Residue replacements in a minibinder against a Rhodobacterales sulfotransferase family protein

The target is a sulfotransferase family protein from Rhodobacterales: MSDLTVKLVNLGLPKTGTTTLAHALNEGGWRAADHKVRRVHCRTPGLGGTSIARQLYNGYFETGDPFAHLDGLYDALTEISMLNPSASLWPQCDYAMIKAMRLARPDMLFVATWRPSAEISDSMRRWGNLGQDRLPGGAIPGLPQGYGANDDQRIRWIEGHYAMLRDLFGEDPRFLELPVGAADARQRLSAHLRTDLPWWGRLNKNPETGTTGKKTKAGTARGAA

The starting minibinder is: MAAERFLTPQNREAIDRLLEELAAIPEEDEDGLDDAVDHFIFGPNGELSVVFYEYYQAARALGEDRRAIIRRFLRENGLAAQ

The predicted pose of the binder on its target:
Amino acid sequence: MSDLTVKLVNLGLPKTGTTTLAHALNEGGWRAADHKVRRVHCRTPGLGGTSIARQLYNGYFETGDPFAHLDGLYDALTEISMLNPSASLWPQCDYAMIKAMRLARPDMLFVATWRPSAEISDSMRRWGNLGQDRLPGGAIPGLPQGYGANDDQRIRWIEGHYAMLRDLFGEDPRFLELPVGAADARQRLSAHLRTDLPWWGRLNKNPETGTTGKKTKAGTARGAA
Amino acid sequence: MAAERFLTPQNREAIDRLLEELAAIPEEDEDGLDDAVDHFIFGPNGELSVVFYEYYQAARALGEDRRAIIRRFLRENGLAAQ
């Protein structure tokens, strides 16, 4: 019954405020996906419960349109990568995928959630096993397998990603690099979307001291930058 | 072998948290159940997370129930409480 089409894609990396973005959009009346197609929105076998990253690649390779399986379900995609032991899918780091998204949807808006690269690297280091094990084990455009285990390598990759986006989009008004911690982040995003978002919160940072039983941010996390 | 290297206070705490989350989630809330499992897999559990992930995904591909998989994994690896 939904006429939703994807109108906004976040090309930011993980740990850059993607949860805050998703929450802000949903409070503003959007149906924003996180990293999965949720069964509450889609119970179709082979779609509900699957990753957004997988469905973007399925759409692309099956039809040329990355969004072919996502129309009707969401109007925004906020976290589009997937990295687990069995798969490493990074559409936002993949030049061909970004080009396909732009060709498939000429009016698509893009955002790249951003934080200082050292903060992103530290978040990746402190978030479970992401920085030590998963990144070096992944297959990520711009970060070959075996790299990403230390701050210097992660920061270089992170800065390269955002430099690539700046070069690719240039002054294109459909692209916004969004510093999620900026005092005017809500206003900048609202102007980009041409709608006034009612909320923008800061997510809690990872604790400086690691404790066993660290609180997860996926369930009931509150907004933070 | 798996059992002794996984018997750490940190892993015990992560397992307890997973079981508490699962107990609070209705069986029909598959997204909630998947989130709880993800919290465990992508938490600070090191090798346990990787070993569990591979075991869990293989069993899920065969259609096994999430809770049954988790209980069996814990039992087979000497991680079951009481």
């Amino acid at each position: 019954m939904s006429d939703l089409t994807v109108k906004l894609v976040n090309l930011g990396l993980p740990k850059t405020g993607t949860t805050t973005l998703a929450h802000a959009l949903n409070e503003g009346g959007w149906r924003a996906a996180d990293h999965k197609v949720r069964r509450v929105h889609c119970r179709t076998p082979g779609l509900g419960g699957t990753s957004i990253a997988r469905q973007l690649y399925n759409g692309y390779f099956e039809t040329g349109d990355p969004f072919a399986h996502l129309d009707g379900l969401y109007d925004a995609l906020t976290e589009i990568s997937m990295l687990n032991p069995s798969a490493s899918l990074w559409p936002q780091c993949d030049y061909a995928m970004i080009k396909a998204m732009r060709l498939a949807r000429p009016d698509m808006l893009f955002v790249a959630t951003w934080r200082p690269s050292a903060e992103i690297s530290d978040s990746m280091r402190r978030w479970g096993n992401l920085g030590q094990d998963r990144l070096p084990g992944g297959a990520i455009p711009g970060l070959p397998q075996g790299y990403g285990a230390n701050d210097d390598q992660r920061i270089r990759w992170i800065e390269g990603h955002y430099a690539m986006l700046r070069d690719l989009f240039g002054e294109d008004p459909r692209f916004l690099e969004l510093p999620v911690g900026a005092a005017d982040a809500r206003q900048r995003l609202s102007a980009h979307l041409r709608t006034d978002l009612p909320w923008w919160g800061r997510l809690n940072k990872n604790p400086e001291t690691g404790t066993t039983g660290k609180k997860t941010k996926a369930g009931t996390a509150r907004g933070a930058a | 072998m798996a059992a002794e290297r996984f018997l750490t206070p940190q892993n015990r705490e992560a397992i307890d948290r997973l079981l508490e989350e699962l107990a609070a989630i209705p069986e029909e809330d598959e997204d909630g159940l998947d989130d709880a499992v993800d919290h465990f897999i992508f938490g600070p559990n090191g090798e346990l997370s990787v070993v569990f992930y591979e075991y869990y995904q293989a069993a899920r591909a065969l259609g096994e129930d999430r809770r049954a998989i988790i209980r069996r994994f814990l039992r087979e690896n000497g991680l079951a409480a009481q």

All structures here are predicted, and each effect on binding is a computational judgement of the modelled interface, not a measurement.

The first trial, D34Y/D38W, replaces binder aspartates in helix 3 that form salt bridges with target R39 and K36, respectively. The variant is a far poorer predicted binder than the starting design, with no reliable pose. Exchanging carboxylates for bulky aromatics probably suits this basic target loop badly, though the replacements cannot be judged separately.

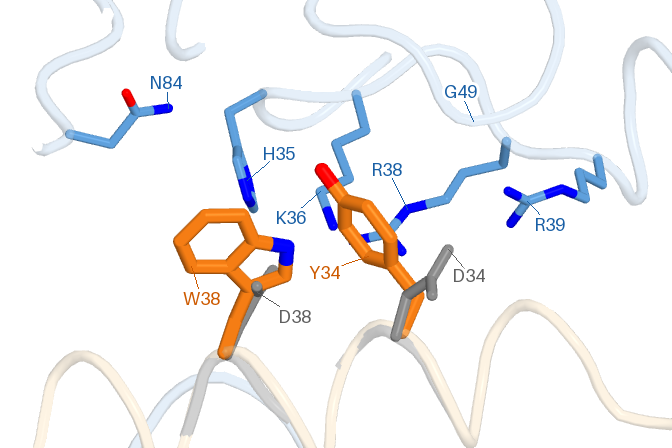
D34Y/D38W is overlaid on the incumbent's pose near target K36, R38 and R39, with old side chains gray, new ones orange and target residues blue. In every panel, a dashed line is a polar contact in that particular model; only those that persist from model to model count as bonds in the text.

Y53F removes a hydroxyl in helix 4, where the tyrosine rests against target P85 and hydrogen-bonds to S86. Predicted binding is essentially unchanged, so the starting design remains the incumbent. In a shifted pose, F53 lies against target N84, P85 and S86, and this broader packing may offset the lost bond.

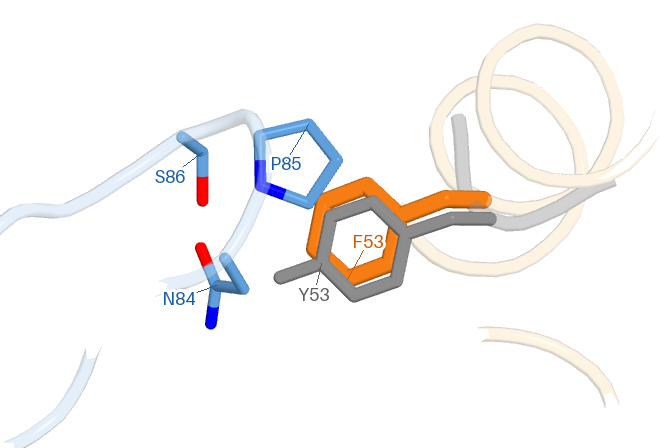
Y53F is shown beside target N84, P85 and S86.

In R17M/E30R, binder R17 in helix 2 has no consistent target contact, while E30 in helix 3 packs against target R39 and forms a salt bridge with it. The modelled interaction gets much weaker, and the binder cannot be placed reliably. Repulsion between the new arginine and target R39 is plausible, but R17M may contribute.

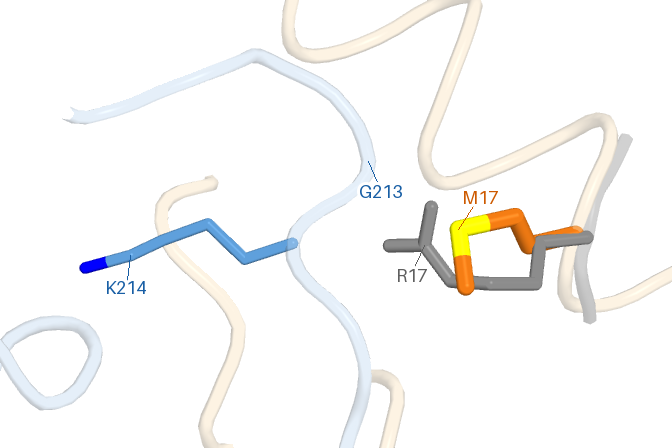
R17M is overlaid on the incumbent's pose near target G213 and K214.

E13P/E30Y alters the same partner of target R39, along with a helix 2 glutamate that makes no lasting contact. The pair is predicted to impair binding. Y30 still packs against R39 without the salt bridge, and as the pose moves, binder D31 loses its hydrogen bond to the target V40 backbone while D35 gains a salt bridge with target K36. The lost charge, or proline's disruption of a helix, could be responsible.

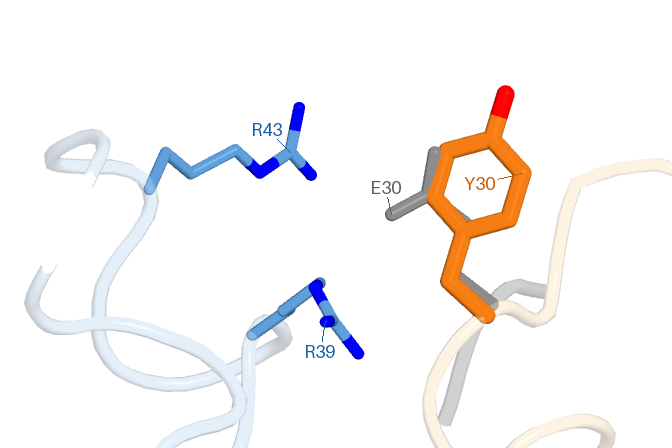
E30Y is shown with target R39 and R43.

E30K/P44D reverses the charge facing target R39 and replaces a binder loop proline that only grazes target G128. This variant is expected to be a much weaker binder. No dependable pose emerges, so the contacts cannot show which new charge is at fault.

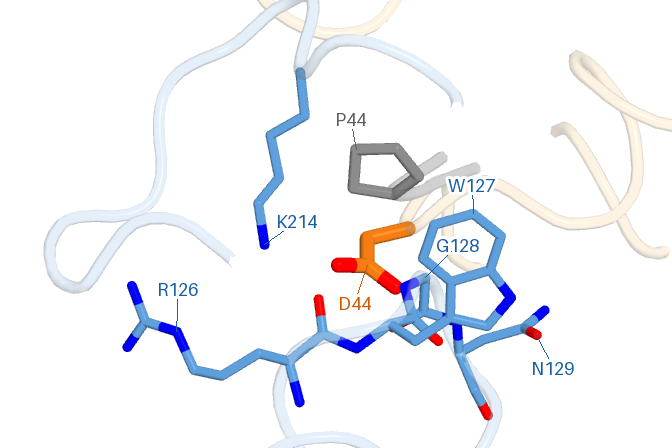
P44D is overlaid on the incumbent's pose near target W127, G128 and N129.

V50I/Y53F enlarges a helix 4 valine with no regular target contact and again replaces the tyrosine at target P85 and S86. The modelled interaction holds about level. The pose shifts, with F53 covering target N84 to S86 as before and I50 just brushing P85, apparently too lightly to matter.

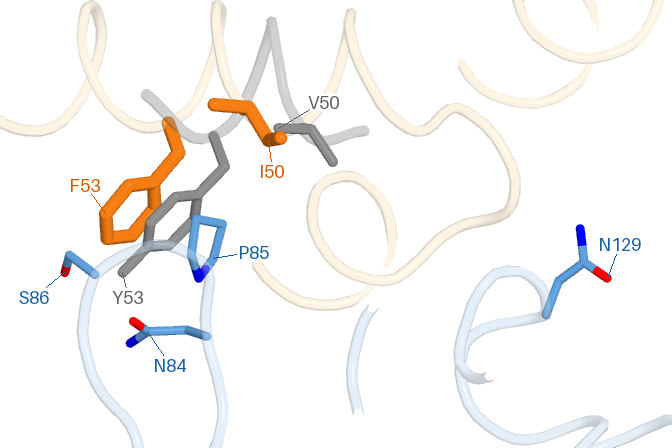
V50I/Y53F is shown with target N84, P85 and S86.

E30H/D35E changes the binder's salt-bridge partners for target R39 and R38, respectively. It is predicted to impair binding severely and leaves the pose uncertain. Since D35E keeps its charge, either side-chain length matters there or histidine is poorly tolerated at position 30.

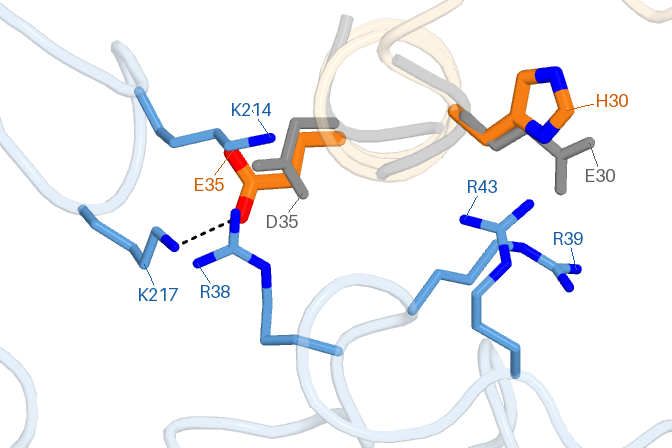
E30H/D35E is shown near target R38 and R39.

E13A/F42N replaces the non-contacting glutamate and a helix 3 phenylalanine that lies against target N84 and R134. Predicted binding stays much the same. A13 remains clear of the target, while N42, in a shifted pose, both packs against and hydrogen-bonds to R134. A polar contact seems able to stand in for the ring.

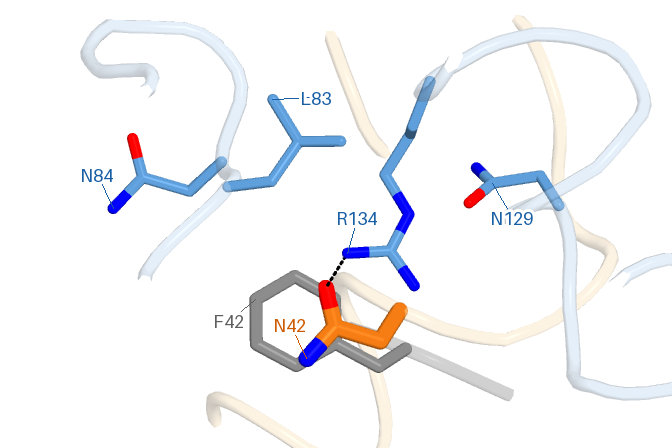
F42N is shown with target N84, N129 and R134.

P44A alone replaces the loop proline that skims target G128. The variant is a better predicted binder and becomes the incumbent. The binder resettles so that the backbones of A44 and I41 hydrogen-bond to target N129, I41 packs against target P85, and D35 adds a salt bridge with target K36. Binder F42 moves from target R134 to W127, and D31 lets go of target V40. Alanine has the backbone NH that proline lacks and allows more flexibility, which may let this segment fit against N129.

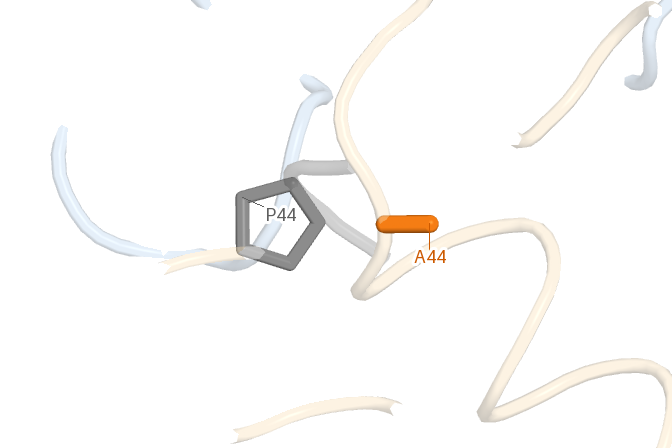
P44A is shown with the earlier binder overlaid on the variant's pose, and no target residue is near enough to be drawn.

On this background, E30R/D35S replaces the glutamate paired with target R39 and the aspartate that now bridges target K36 and R38. The modelled interaction weakens sharply, and no trustworthy pose remains. Removing both acids while adding a positive charge probably spoils the match to the basic loop.

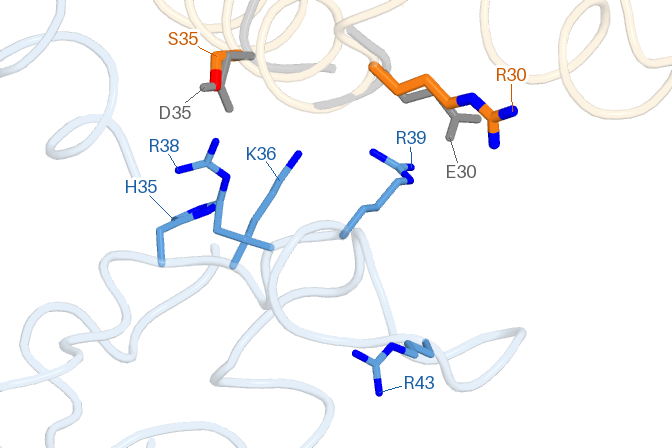
E30R/D35S is shown near target K36, R38 and R39.

F42L/Y53I makes two binder aromatics aliphatic. F42 packs against target W127 and bonds through its backbone to N129, while Y53 covers target N84 to S86 and hydrogen-bonds to S86. The result is a poorer predicted binder. In an altered pose, L42 keeps its predecessor's contacts and adds target G128, but I53 reaches only P85, and binder S49 loses a hydrogen bond to target R134. The reduced coverage at position 53 is the likelier cause, although it is not isolated.

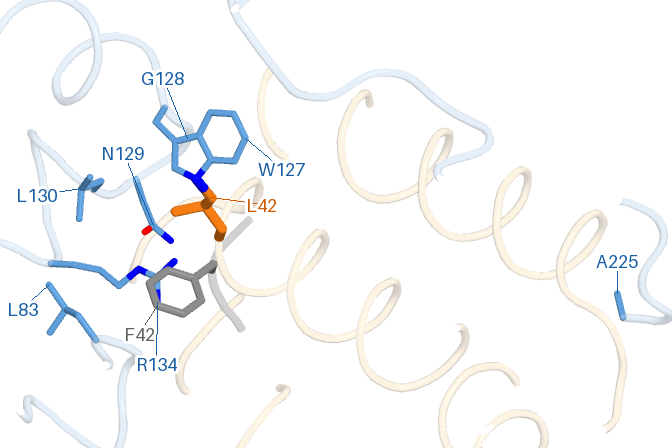
F42L is shown with target W127, G128, N129 and R134.

D31W/D34S replaces two binder aspartates that form salt bridges with target R39. D31 also packs against target R38 and R39 and hydrogen-bonds to the R39 backbone. Binding is expected to be far weaker, and the model finds no convincing placement. Neither new side chain can balance the arginine's charge, and tryptophan may also crowd the site.

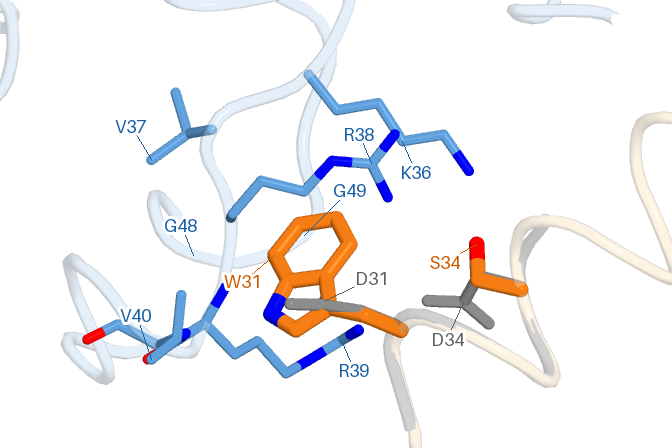
D31W/D34S is overlaid on the incumbent's pose near target R38, R39 and V40.

E30Y/D35M puts uncharged side chains in place of the acids paired with target R39 and with K36 and R38. It is predicted to impair binding greatly, leaving the pose unresolved. Lost charge pairing along helix 3 is a reasonable explanation.

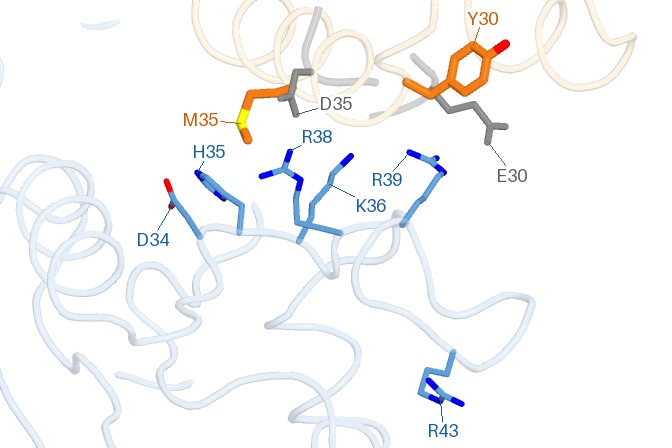
E30Y/D35M is shown near target K36, R38 and R39.

E30Y/F42Q repeats that replacement at target R39, now together with the phenylalanine beside target W127 and N129. The modelled interaction is about as strong as the incumbent's. Y30 packs against R39, and Q42 keeps a backbone bond to N129 and packs against target R134, which loses its hydrogen bonds to binder I41 and S49. Because E30Y is tolerated here, D35M probably accounts for much of the preceding trial's loss.

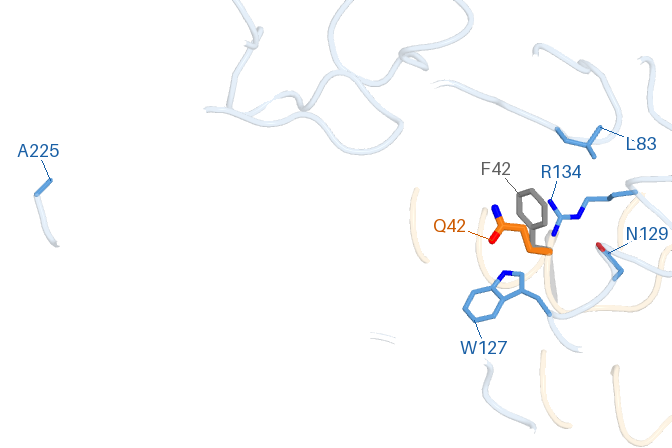
F42Q is shown with target W127, N129 and R134.

E30K/D38E reverses the charge at target R39 and lengthens the aspartate paired with target K36. There is no appreciable change in predicted binding, and the incumbent stays. K30 packs against R39, while E38 trades the K36 salt bridge for packing and a hydrogen bond with target H35. Target R134 again loses its bonds to binder I41 and S49 but gains contact with F42. The salt bridge at position 30 thus appears dispensable, at least in this combination.

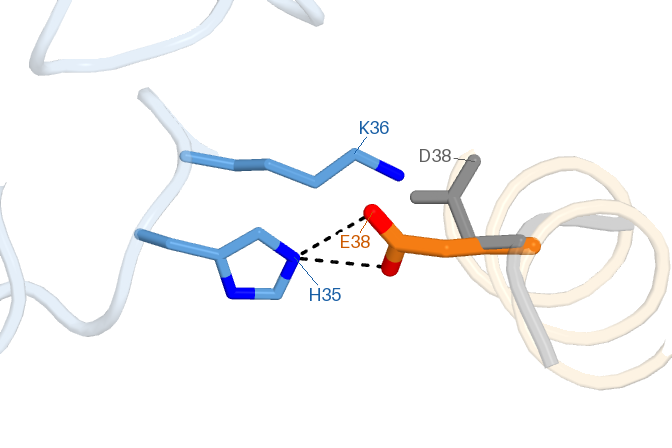
D38E is shown with target H35 and K36.

F42N/Y53F combines replacements of the phenylalanine at target W127 and N129 and the tyrosine at target N84 to S86. The pair is predicted to improve binding and is carried forward. N42 retains the backbone bonds to N129 and adds packing and a hydrogen bond with target R134, which releases binder I41 and S49. F53 keeps the ring's packing, and binder V50 now meets target P85. Neither replacement helped in trials before P44A, so the benefit may depend on the repositioned binder or on their combination.

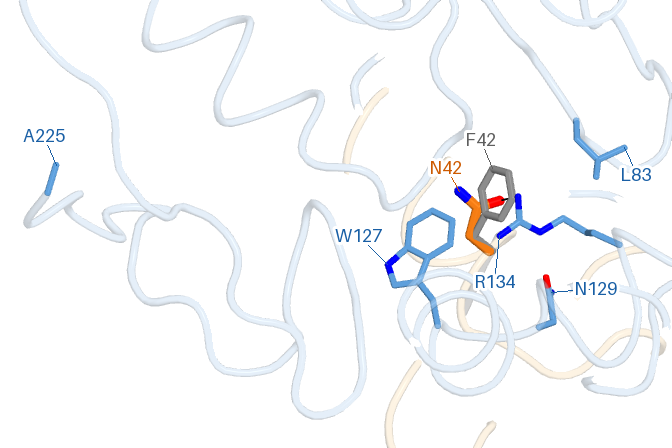
F42N is shown with target W127, N129 and R134.

E30W/S49R replaces the glutamate paired with target R39 and a helix 4 serine that lightly touches target P85 and N129. This is a much poorer predicted binder than the new incumbent. W30 packs against R39 without a salt bridge, R49 sits close to target R134, and binder V50 loses contact with P85. Repulsion between R49 and R134 is a likely cause, though the tryptophan may share the blame.

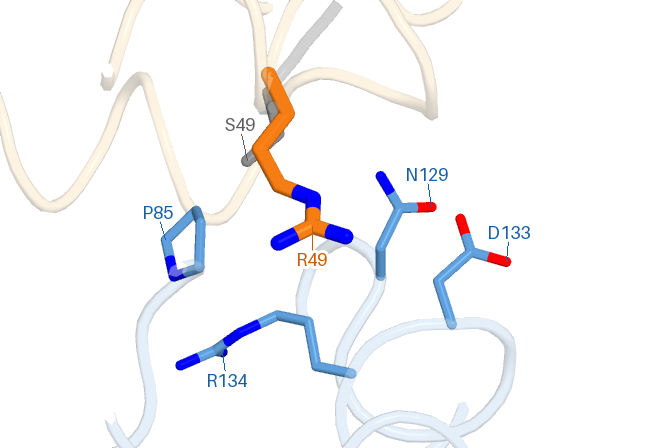
S49R is shown with target P85, N129, D133 and R134.

D38E/F53H lengthens the aspartate paired with target K36 and replaces the phenylalanine lying across target N84 to S86. The modelled interaction gets stronger, and both replacements are kept. This time E38 holds the K36 salt bridge while also packing against and hydrogen-bonding to target H35. H53 packs against P85 and restores a hydrogen bond to S86. Longer reach and a polar ring may each help, but their contributions are not separated.

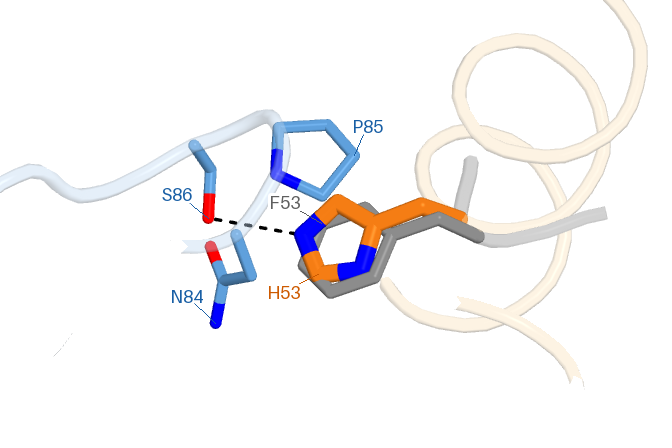
F53H is shown with target N84, P85 and S86.

This last variant is the best overall. It carries D38E/F42N/P44A/Y53H relative to the start, has a confidently modelled interface and is expected to be a much stronger binder.

Its sequence is: MAAERFLTPQNREAIDRLLEELAAIPEEDEDGLDDAVEHFINGANGELSVVFHEYYQAARALGEDRRAIIRRFLRENGLAAQ

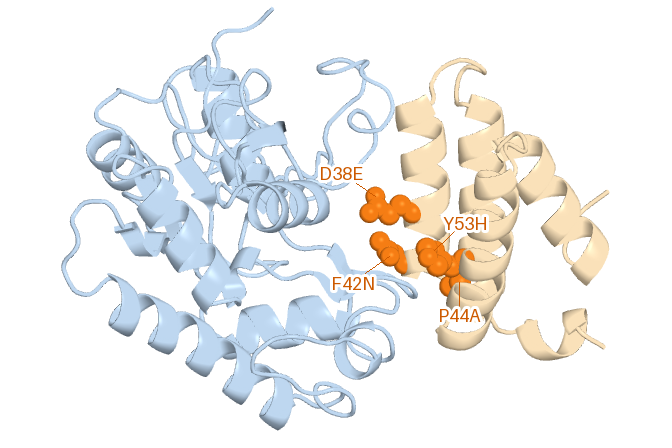
The final complex is shown with the target pale blue, the binder pale orange and side chains that differ from the start as orange spheres.

The predictions favor an acidic helix 3 against the target's basic loop, with binder D31 and D34 at R39, D35 at K36 and R38, and E38 reaching H35 and K36. Every variant that alters D31, D34 or D35 is a far poorer predicted binder, although each also carries a second replacement. Binder E30 pairs with R39 too, but sometimes tolerates tyrosine or lysine. At target N129 and R134, the predictions favor alanine over proline at binder position 44, the only gain traced to a single replacement, and a side chain such as asparagine at 42 that can hydrogen-bond to the arginine. Target P85 is covered by hydrophobic I41 and V50 and by a ring at 53, with histidine also bonding to S86. The modelled results argue against stripping acids from the core of helix 3 and, more tentatively, against isoleucine at 53 or a positive charge at 49 beside target R134.